# Reading a minibinder interface on a Woeseia DUF385 protein

The target is a DUF385 domain-containing protein from Woeseia sp., possibly a single domain of it, and the binder has 79 residues. Nothing here is measured: the structures are modelled, and every effect on binding is a computed judgment of the modelled interface.

Target: MDSHQIFFRMLNPLTRLVLKSPLHRLISSKILVLIFPGRVSGKIYSIPLSYLKSNDKELFCITDKEYMWWKNLKSCNSIQVLFEGKMHNANITVESENINLIGDRLKAMCLHDKAHAYFAEVGFKDKMPIEEDIVASASRSVLLQLSIA

Starting design: MKRLTRRERAKILKKAIDLLAEGKPEEVEKLIEENPDDATDLLYLIFSYLVGATIDPESAKQLAMAQAGGIDPDDLDED

Structure prediction before any mutation:
Amino acid sequence: MDSHQIFFRMLNPLTRLVLKSPLHRLISSKILVLIFPGRVSGKIYSIPLSYLKSNDKELFCITDKEYMWWKNLKSCNSIQVLFEGKMHNANITVESENINLIGDRLKAMCLHDKAHAYFAEVGFKDKMPIEEDIVASASRSVLLQLSIA
Amino acid sequence: MKRLTRRERAKILKKAIDLLAEGKPEEVEKLIEENPDDATDLLYLIFSYLVGATIDPESAKQLAMAQAGGIDPDDLDED
């Protein structure tokens, strides 16, 4: 059984759980796949992430600092990104320290994609992200800025 | 609300991935239902694994396990 057949066969029985969780919105939202080499081994890793376009060539993603894989991106200037059905080369900037910048981007992401807000533990009041939650979540987050070549 | 520790999450994810490799997704569903406070996070990690496995199953497993455990998948001496 090849990888595509395994993927479809495994996802179908889990459908009930996915539909009960915010994950179904994440799967339905715009997802890119980051493809990058490990800093030590050179092994190729792939990870799906939600993204938001700033313009035609600028995107950003936000991930949890606890998921340490992002450290492999700090040694990269360029990576491969699969999005909108095509493989692209992109320049990448990793921002793990500027909490104000991370927070501004996180707020934009939460407004765009409520599933991301759930995973980031950001609540809403009067249809706006709660600022205290944004600050707390940004302190736990890493911003990945991508510039399509 | 009590959540799984990183170590517990990694162990459960490893079991889930092994069950998927054995063609037993129904047992994965059961395993997730036994851990309801972590169900959404576990489903995300499994989804991430399945996407990566279409490219390289070994690297996808390493990355998913590392995410669950809060370690760098490319760190030679962790765990």

Binder helices 2 and 3 lie against a largely nonpolar target surface that includes L14, L17, V18, L23 and P48. Helix 4 meets target Y45, I47 and W69, and the acidic tail reaches the target loop from R39 to S41. Helix 1 forms salt bridges to target E66.

Each mutant is made from, and compared with, the best design so far, called the template. Edits always refer to binder residues.

## 1. E29F

Binder E29, on helix 2, forms a salt bridge with target R16 and packs on L17. The prediction for E29F is unfavorable. The mutant has no reliable pose, perhaps because a rigid ring fits poorly where a flexible polar chain lay. The template stays.

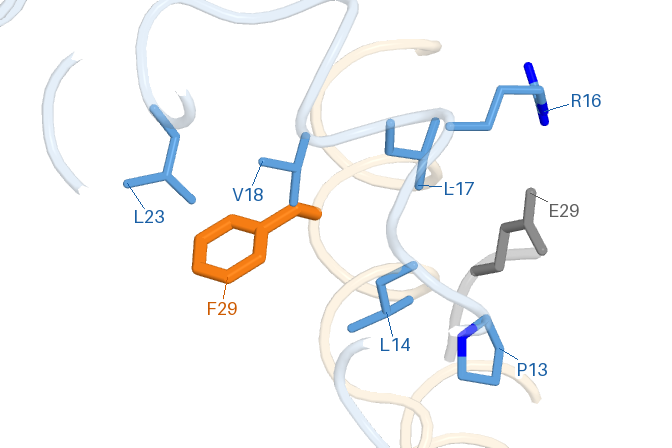
E29F overlaid on the template pose near target R16 and L17, with the old side chain gray, the new one orange and target residues blue. In every panel, a dashed line is a polar contact in that particular model; the discussion ignores those that don't recur across predictions.

## 2. E29Q+T54L+S59A

Binder E29 pairs with target R16, T54 on helix 3 touches target S3, and S59 on helix 4 hydrogen-bonds to the target's I44 backbone. Together, these edits lower the predicted affinity. No dependable pose emerges. Leucine may crowd target S3, but the edits cannot be separated here, and none is kept.

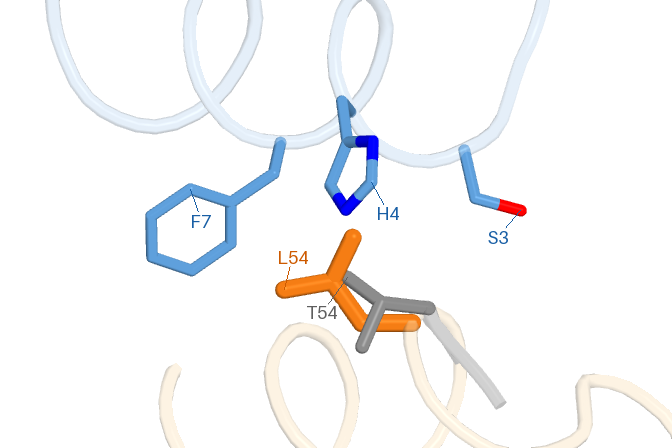
T54L overlaid on the template pose near target S3, H4 and F7.

## 3. I55F

Binder I55, on helix 3, only grazes target S46. The modelled outcome of I55F for target engagement is an improvement. F55 packs on target V33, I35 and S46, while binder Q62 and the P73 backbone gain hydrogen bonds to target Y45. Binder R6 loses its packing on target E66. The ring probably covers a nonpolar strand surface that isoleucine cannot reach. This mutant becomes the template.

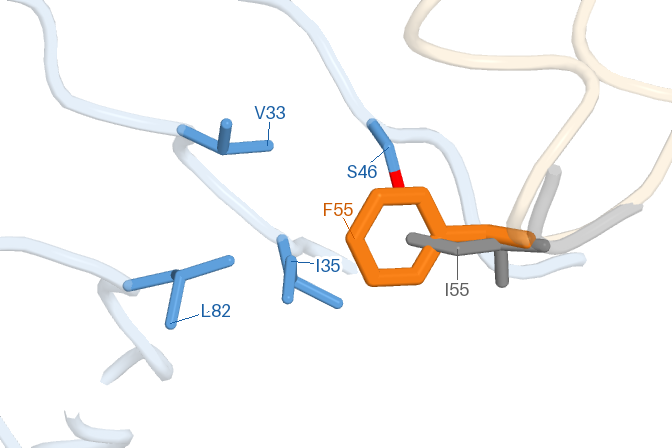
I55F with target V33, I35, S46 and L82.

## 4. R6K+E58D+L63F

Binder R6 brushes target E66, E58 forms a salt bridge with target K43, and L63 packs on target Y45, I47 and W69. This set is predicted to be detrimental to binding.

K6 packs on target E66, F63 adds target F36, and binder D75 pairs with target R39. However, the shorter D58 loses its partner, binder S59 leaves target I44 and Y45, and binder Q67 loses its hydrogen bond to target W69. Helix 4 may sit less well despite the added packing. The template stands.

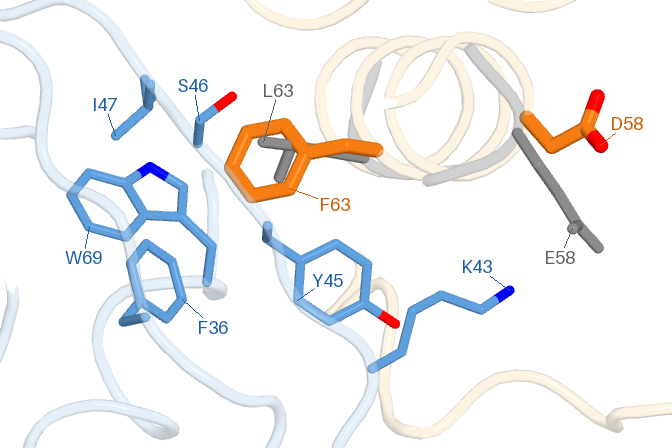
L63F and E58D with target F36, K43, Y45, I47 and W69.

## 5. I46M+L50I+G52L

On binder helix 3, I46 grazes target L14, L50 packs on target F7 and M10, and G52 skims target S46. The prediction is strongly unfavorable, and no convincing pose is found. Leucine may not fit the space beside glycine, though either other edit could contribute. All are dropped.

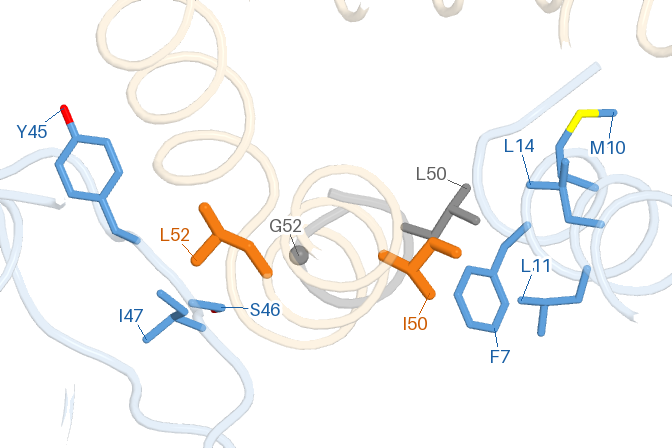
L50I and G52L overlaid on the template pose near target F7, M10 and S46.

## 6. E29S+I32A+F47E

Binder E29 and I32 both touch target L17, with E29 also pairing with R16. Binder F47, on helix 3, packs on target I27 and P48. These edits severely compromise the computed affinity, leaving the pose uncertain. Trimming two side chains and placing a charge against nonpolar residues probably undermines the packing. The template stays.

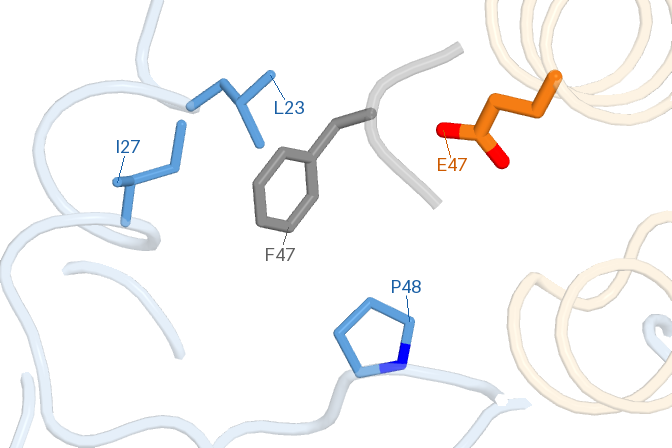
F47E overlaid on the template pose near target L23, I27 and P48.

## 7. L43D

Binder L43, on helix 3, packs on target L17 and V18. The modelled outcome of L43D is a large loss of engagement, with no trustworthy pose. Aspartate offers little nonpolar surface, and burying its charge among hydrocarbon side chains would cost it its hydration. The template keeps leucine.

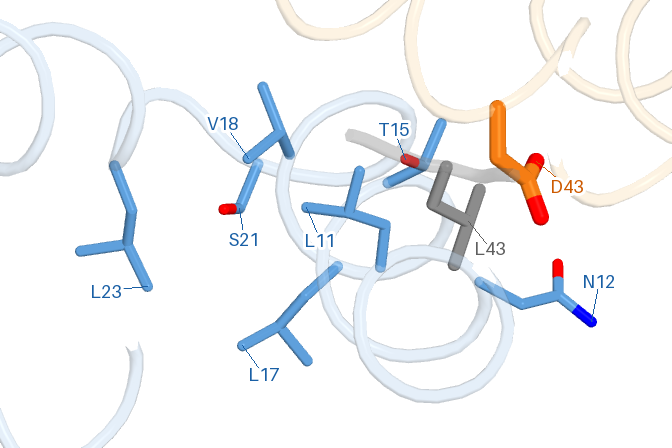
L43D with target L17, V18, S21 and L23.

## 8. L50A+V51N+D72E

Binder L50 covers target F7 and M10, and V51 rests on target P48. In the tail, D72 forms a salt bridge with target R39 and a hydrogen bond to N72. The combination is predicted to be highly detrimental, and the pose is unresolved. Lost nonpolar packing is a plausible cause, though the longer acid may also sit badly. Nothing carries forward.

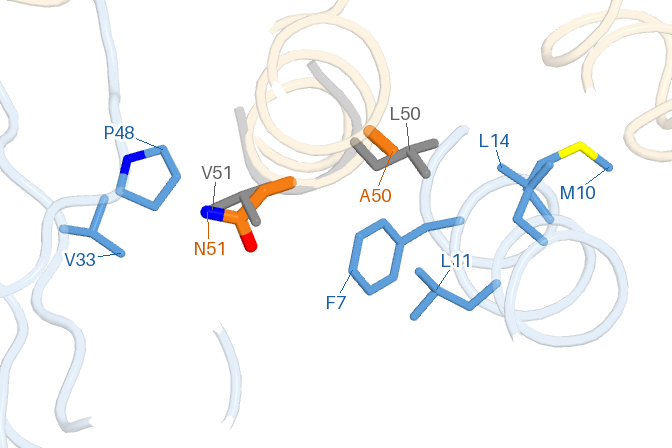
L50A and V51N overlaid on the template pose near target F7, M10 and P48.

## 9. E26L+Y44V+L63N

Binder E26 touches target P13, Y44 packs on target L23, L26 and Y67, and L63 lies against target Y45, I47 and W69. The forecast for binding is very unfavorable. No reliable pose forms, probably because valine lacks tyrosine's reach and asparagine poorly replaces leucine beside aromatic rings. The template stands.

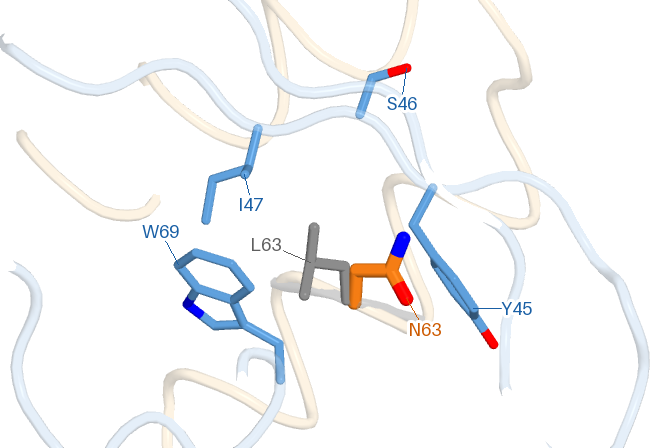
L63N overlaid on the template pose near target Y45, I47 and W69.

## 10. Q67F+D72P+D74N

Binder Q67 packs on target Y67 and W69, hydrogen-bonding to the latter, and D72 pairs with target R39. Binder D74 hydrogen-bonds to the target backbone from R39 to S41 and to the S41 and Y45 side chains. With these edits, predicted affinity falls sharply and no firm pose remains. Carboxylates suit a loop rich in hydrogen-bond donors, so removing both may release the tail. The edits are discarded.

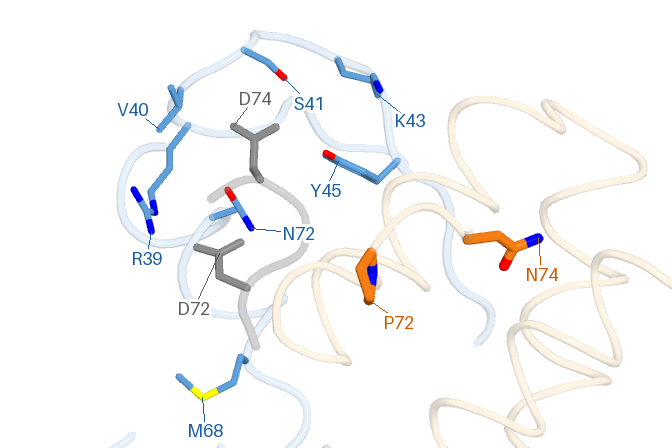
D74N and D72P overlaid on the template pose near target R39, S41, Y45 and N72.

## 11. E29Q+S59A+Q62R

Binder E29 pairs with target R16. On helix 4, S59 hydrogen-bonds to the target's I44 backbone, and Q62 to target K43 and Y45. The computed outcome is improved engagement, and this mutant becomes the template.

Q29 packs on target P13 and L17. A59 and R62 both pack on target K43 and Y45, with R62 retaining the hydrogen bond to Y45. Binder D75 gains a salt bridge to target R39, while binder L76 leaves target V40. The polar bonds given up thus appear dispensable. E29Q and S59A also appeared in mutant 2, which casts suspicion on T54L there, although F55 and R62 could be compensating here.

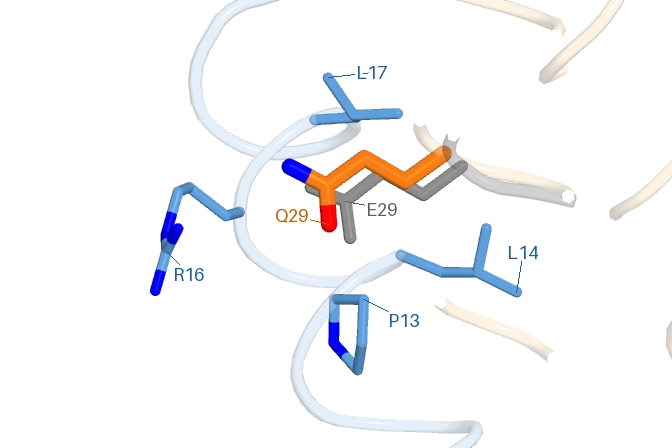
E29Q with target P13, L14, R16 and L17.

## 12. L43V+R62K+Q67E

Binder L43 packs on target L17, R62 engages target K43 and Y45, and Q67 lies on target Y67 and W69. These edits are predicted to harm binding badly, and the pose becomes uncertain. Each looks conservative, yet valine shortens the reach, lysine lacks arginine's flat guanidinium, and glutamate brings charge to aromatic rings. Any could matter. The template stays.

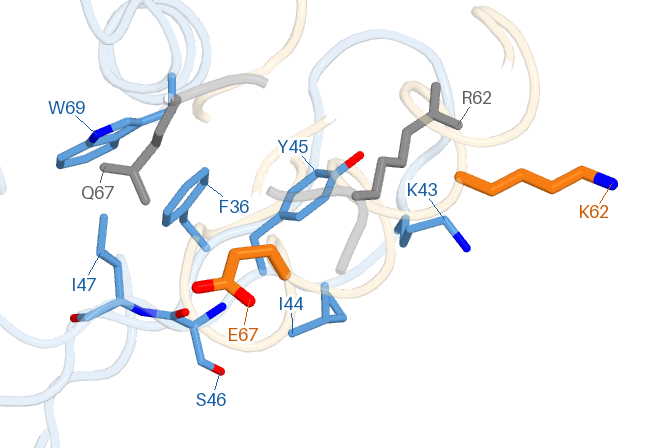
Q67E and R62K overlaid on the template pose near target K43, Y45 and W69.

## 13. L45F

Binder L45, on helix 3, has no lasting target contact. The prediction for L45F is essentially no effect. F45 reaches target Y67, while binder D74 loses packing on target V40, so the changes may offset each other. The edit is not adopted.

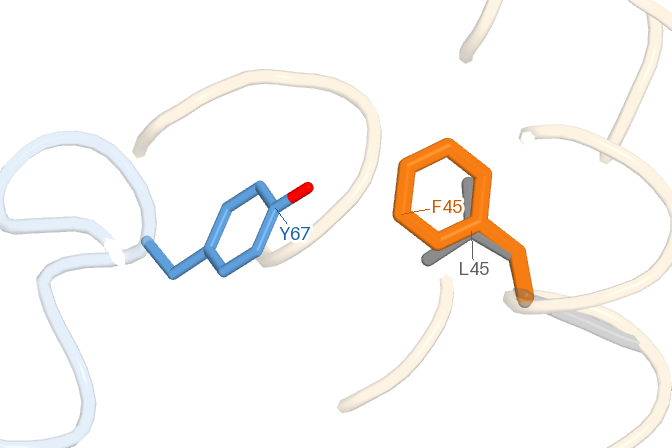
L45F with target Y67.

## 14. I32V

Binder I32, on helix 2, packs on target L17. Introduced into the template, I32V roughly conserves the predicted affinity. V32 keeps that contact, suggesting that the missing carbon contributes little. The template retains isoleucine.

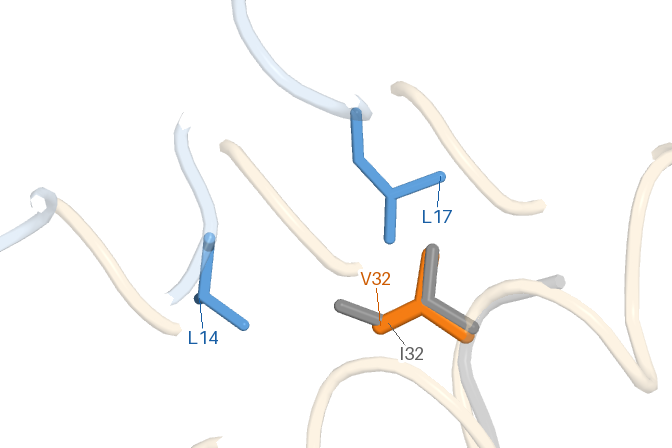
I32V with target L14 and L17.

## 15. R9K+L20W+D56N

On binder helix 1, R9 forms a salt bridge with target E66 and L20 packs on target M10. Binder D56, in a loop, grazes target I44. The modelled outcome is a large loss, without a credible pose. Tryptophan may be too bulky beside target M10, but its effect is not isolated. None is kept.

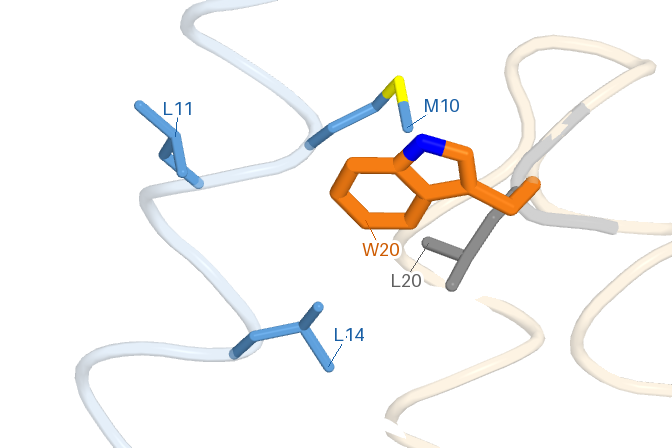
L20W overlaid on the template pose near target M10, L11 and L14.

## 16. V51W+Q67L+G70F

Binder V51 rests on target P48, Q67 packs on target Y67 and W69, and loop residue G70 skims target E66 and M68. This set is expected to be very damaging to binding. The pose is unresolved, plausibly because large rings crowd spaces suited to valine and glycine. The template stands.

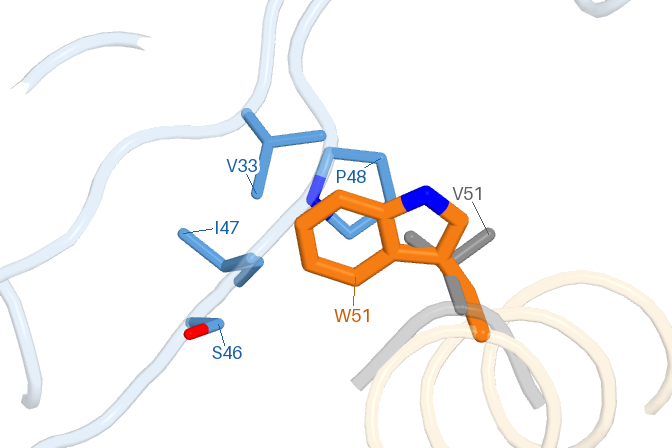
V51W overlaid on the template pose near target V33, S46 and P48.

## 17. L13I

Binder L13, on helix 1, makes no persistent target contact. The computed effect of L13I on binding is negligible. I13 also stays off the target, as might be expected for a swap between isomers away from the interface. The template is unchanged.

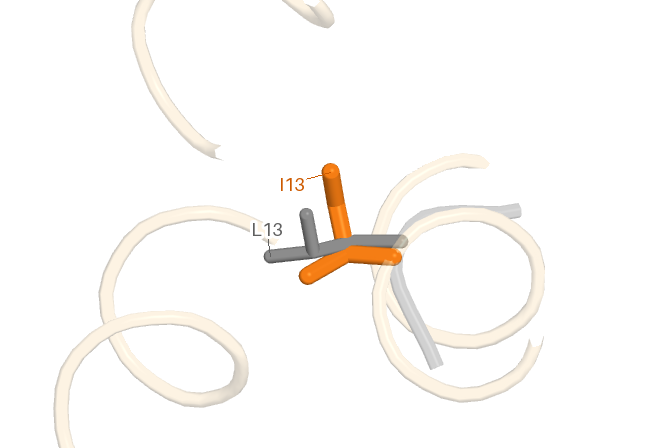
L13I, with no target residue close enough to be drawn.

## 18. L13I+L45F+M65V

Binder L13, L45 and M65, on helices 1, 3 and 4, all lack stable target contacts. Introduced together, these edits improve the predicted affinity, and the mutant becomes the template.

F45 packs on target Y67, while I13 and V65 remain off the interface. L13I and L45F were each neutral alone, so M65V or the combination may be responsible, perhaps through the binder's own packing. The contacts do not explain the gain.

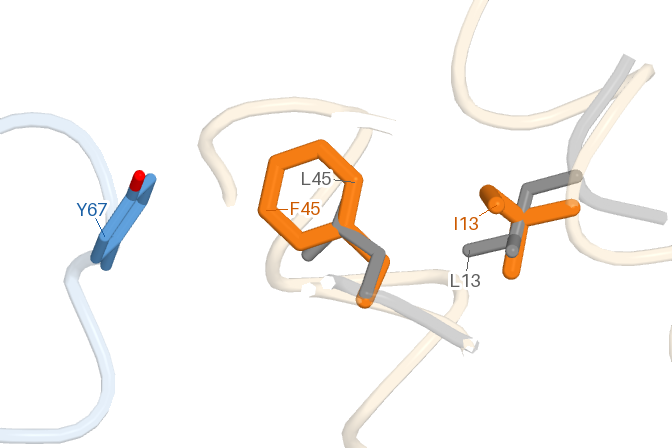
L45F and L13I with target Y67.

## 19. L43T+V51L+I71L

Binder L43 packs on target L17 and V18, V51 rests on target P48, and loop residue I71 brushes target E66, Y67 and M68. The modelled outcome is a severe loss of engagement.

The binder shifts. T43 now meets target L23, L51 stays on target P48, and L71 remains marginal. Binder L50 gains target L14, but binder V28, E33 and T40 lose target L14, L17 and P22, respectively. A smaller residue at 43 and a larger one at 51 may together tilt the helices. The template stays.

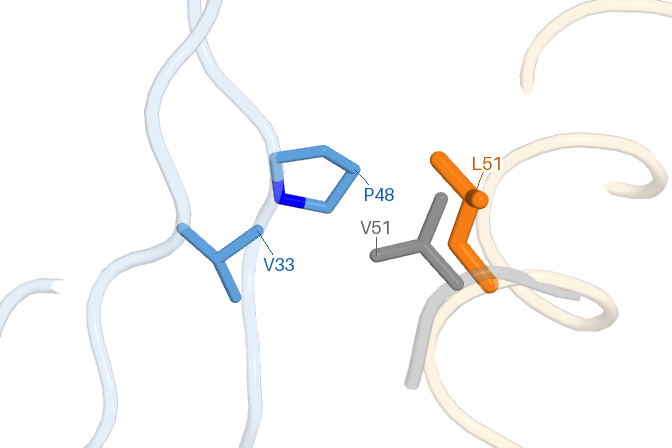
V51L with target V33 and P48.

## What the target wants

The best design is mutant 18, carrying L13I+E29Q+L45F+I55F+S59A+Q62R+M65V. It has a confidently modelled interface and is predicted to bind far better than the start.

Final design: MKRLTRRERAKIIKKAIDLLAEGKPEEVQKLIEENPDDATDLLYFIFSYLVGATFDPEAAKRLAVAQAGGIDPDDLDED

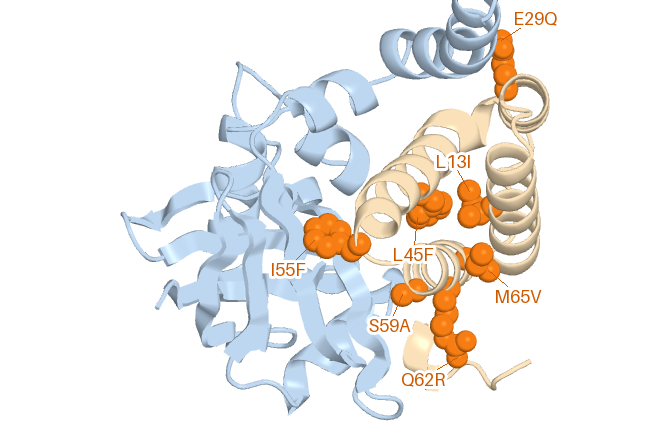
The final complex, with the target pale blue, the binder pale orange and side chains that differ from the start as orange spheres.

The predictions favor a well-fitted nonpolar face on binder helix 3. The clearest evidence, from single edits, supports phenylalanine at 55 against target V33 and I35, and leucine rather than aspartate at 43 against target L17 and V18. Grouped edits suggest keeping aromatic Y44 and F47 against target L23, L26 and I27, and compact V51 on target P48.

On helix 2, binder position 32 accepts isoleucine or valine, and 29 accommodates glutamate or glutamine better than phenylalanine. On helix 4, the favored design sets A59, R62, L63 and Q67 against the target surface around Y45 and W69. Its tail keeps acidic D72, D74 and D75 at the target loop from R39 to S41, although these were never tested singly.

The modelling argues against charged or smaller residues on the nonpolar face, and against added bulk where the fit is already close. Enlargement looks most promising where a binder side chain falls just short of a nonpolar target patch.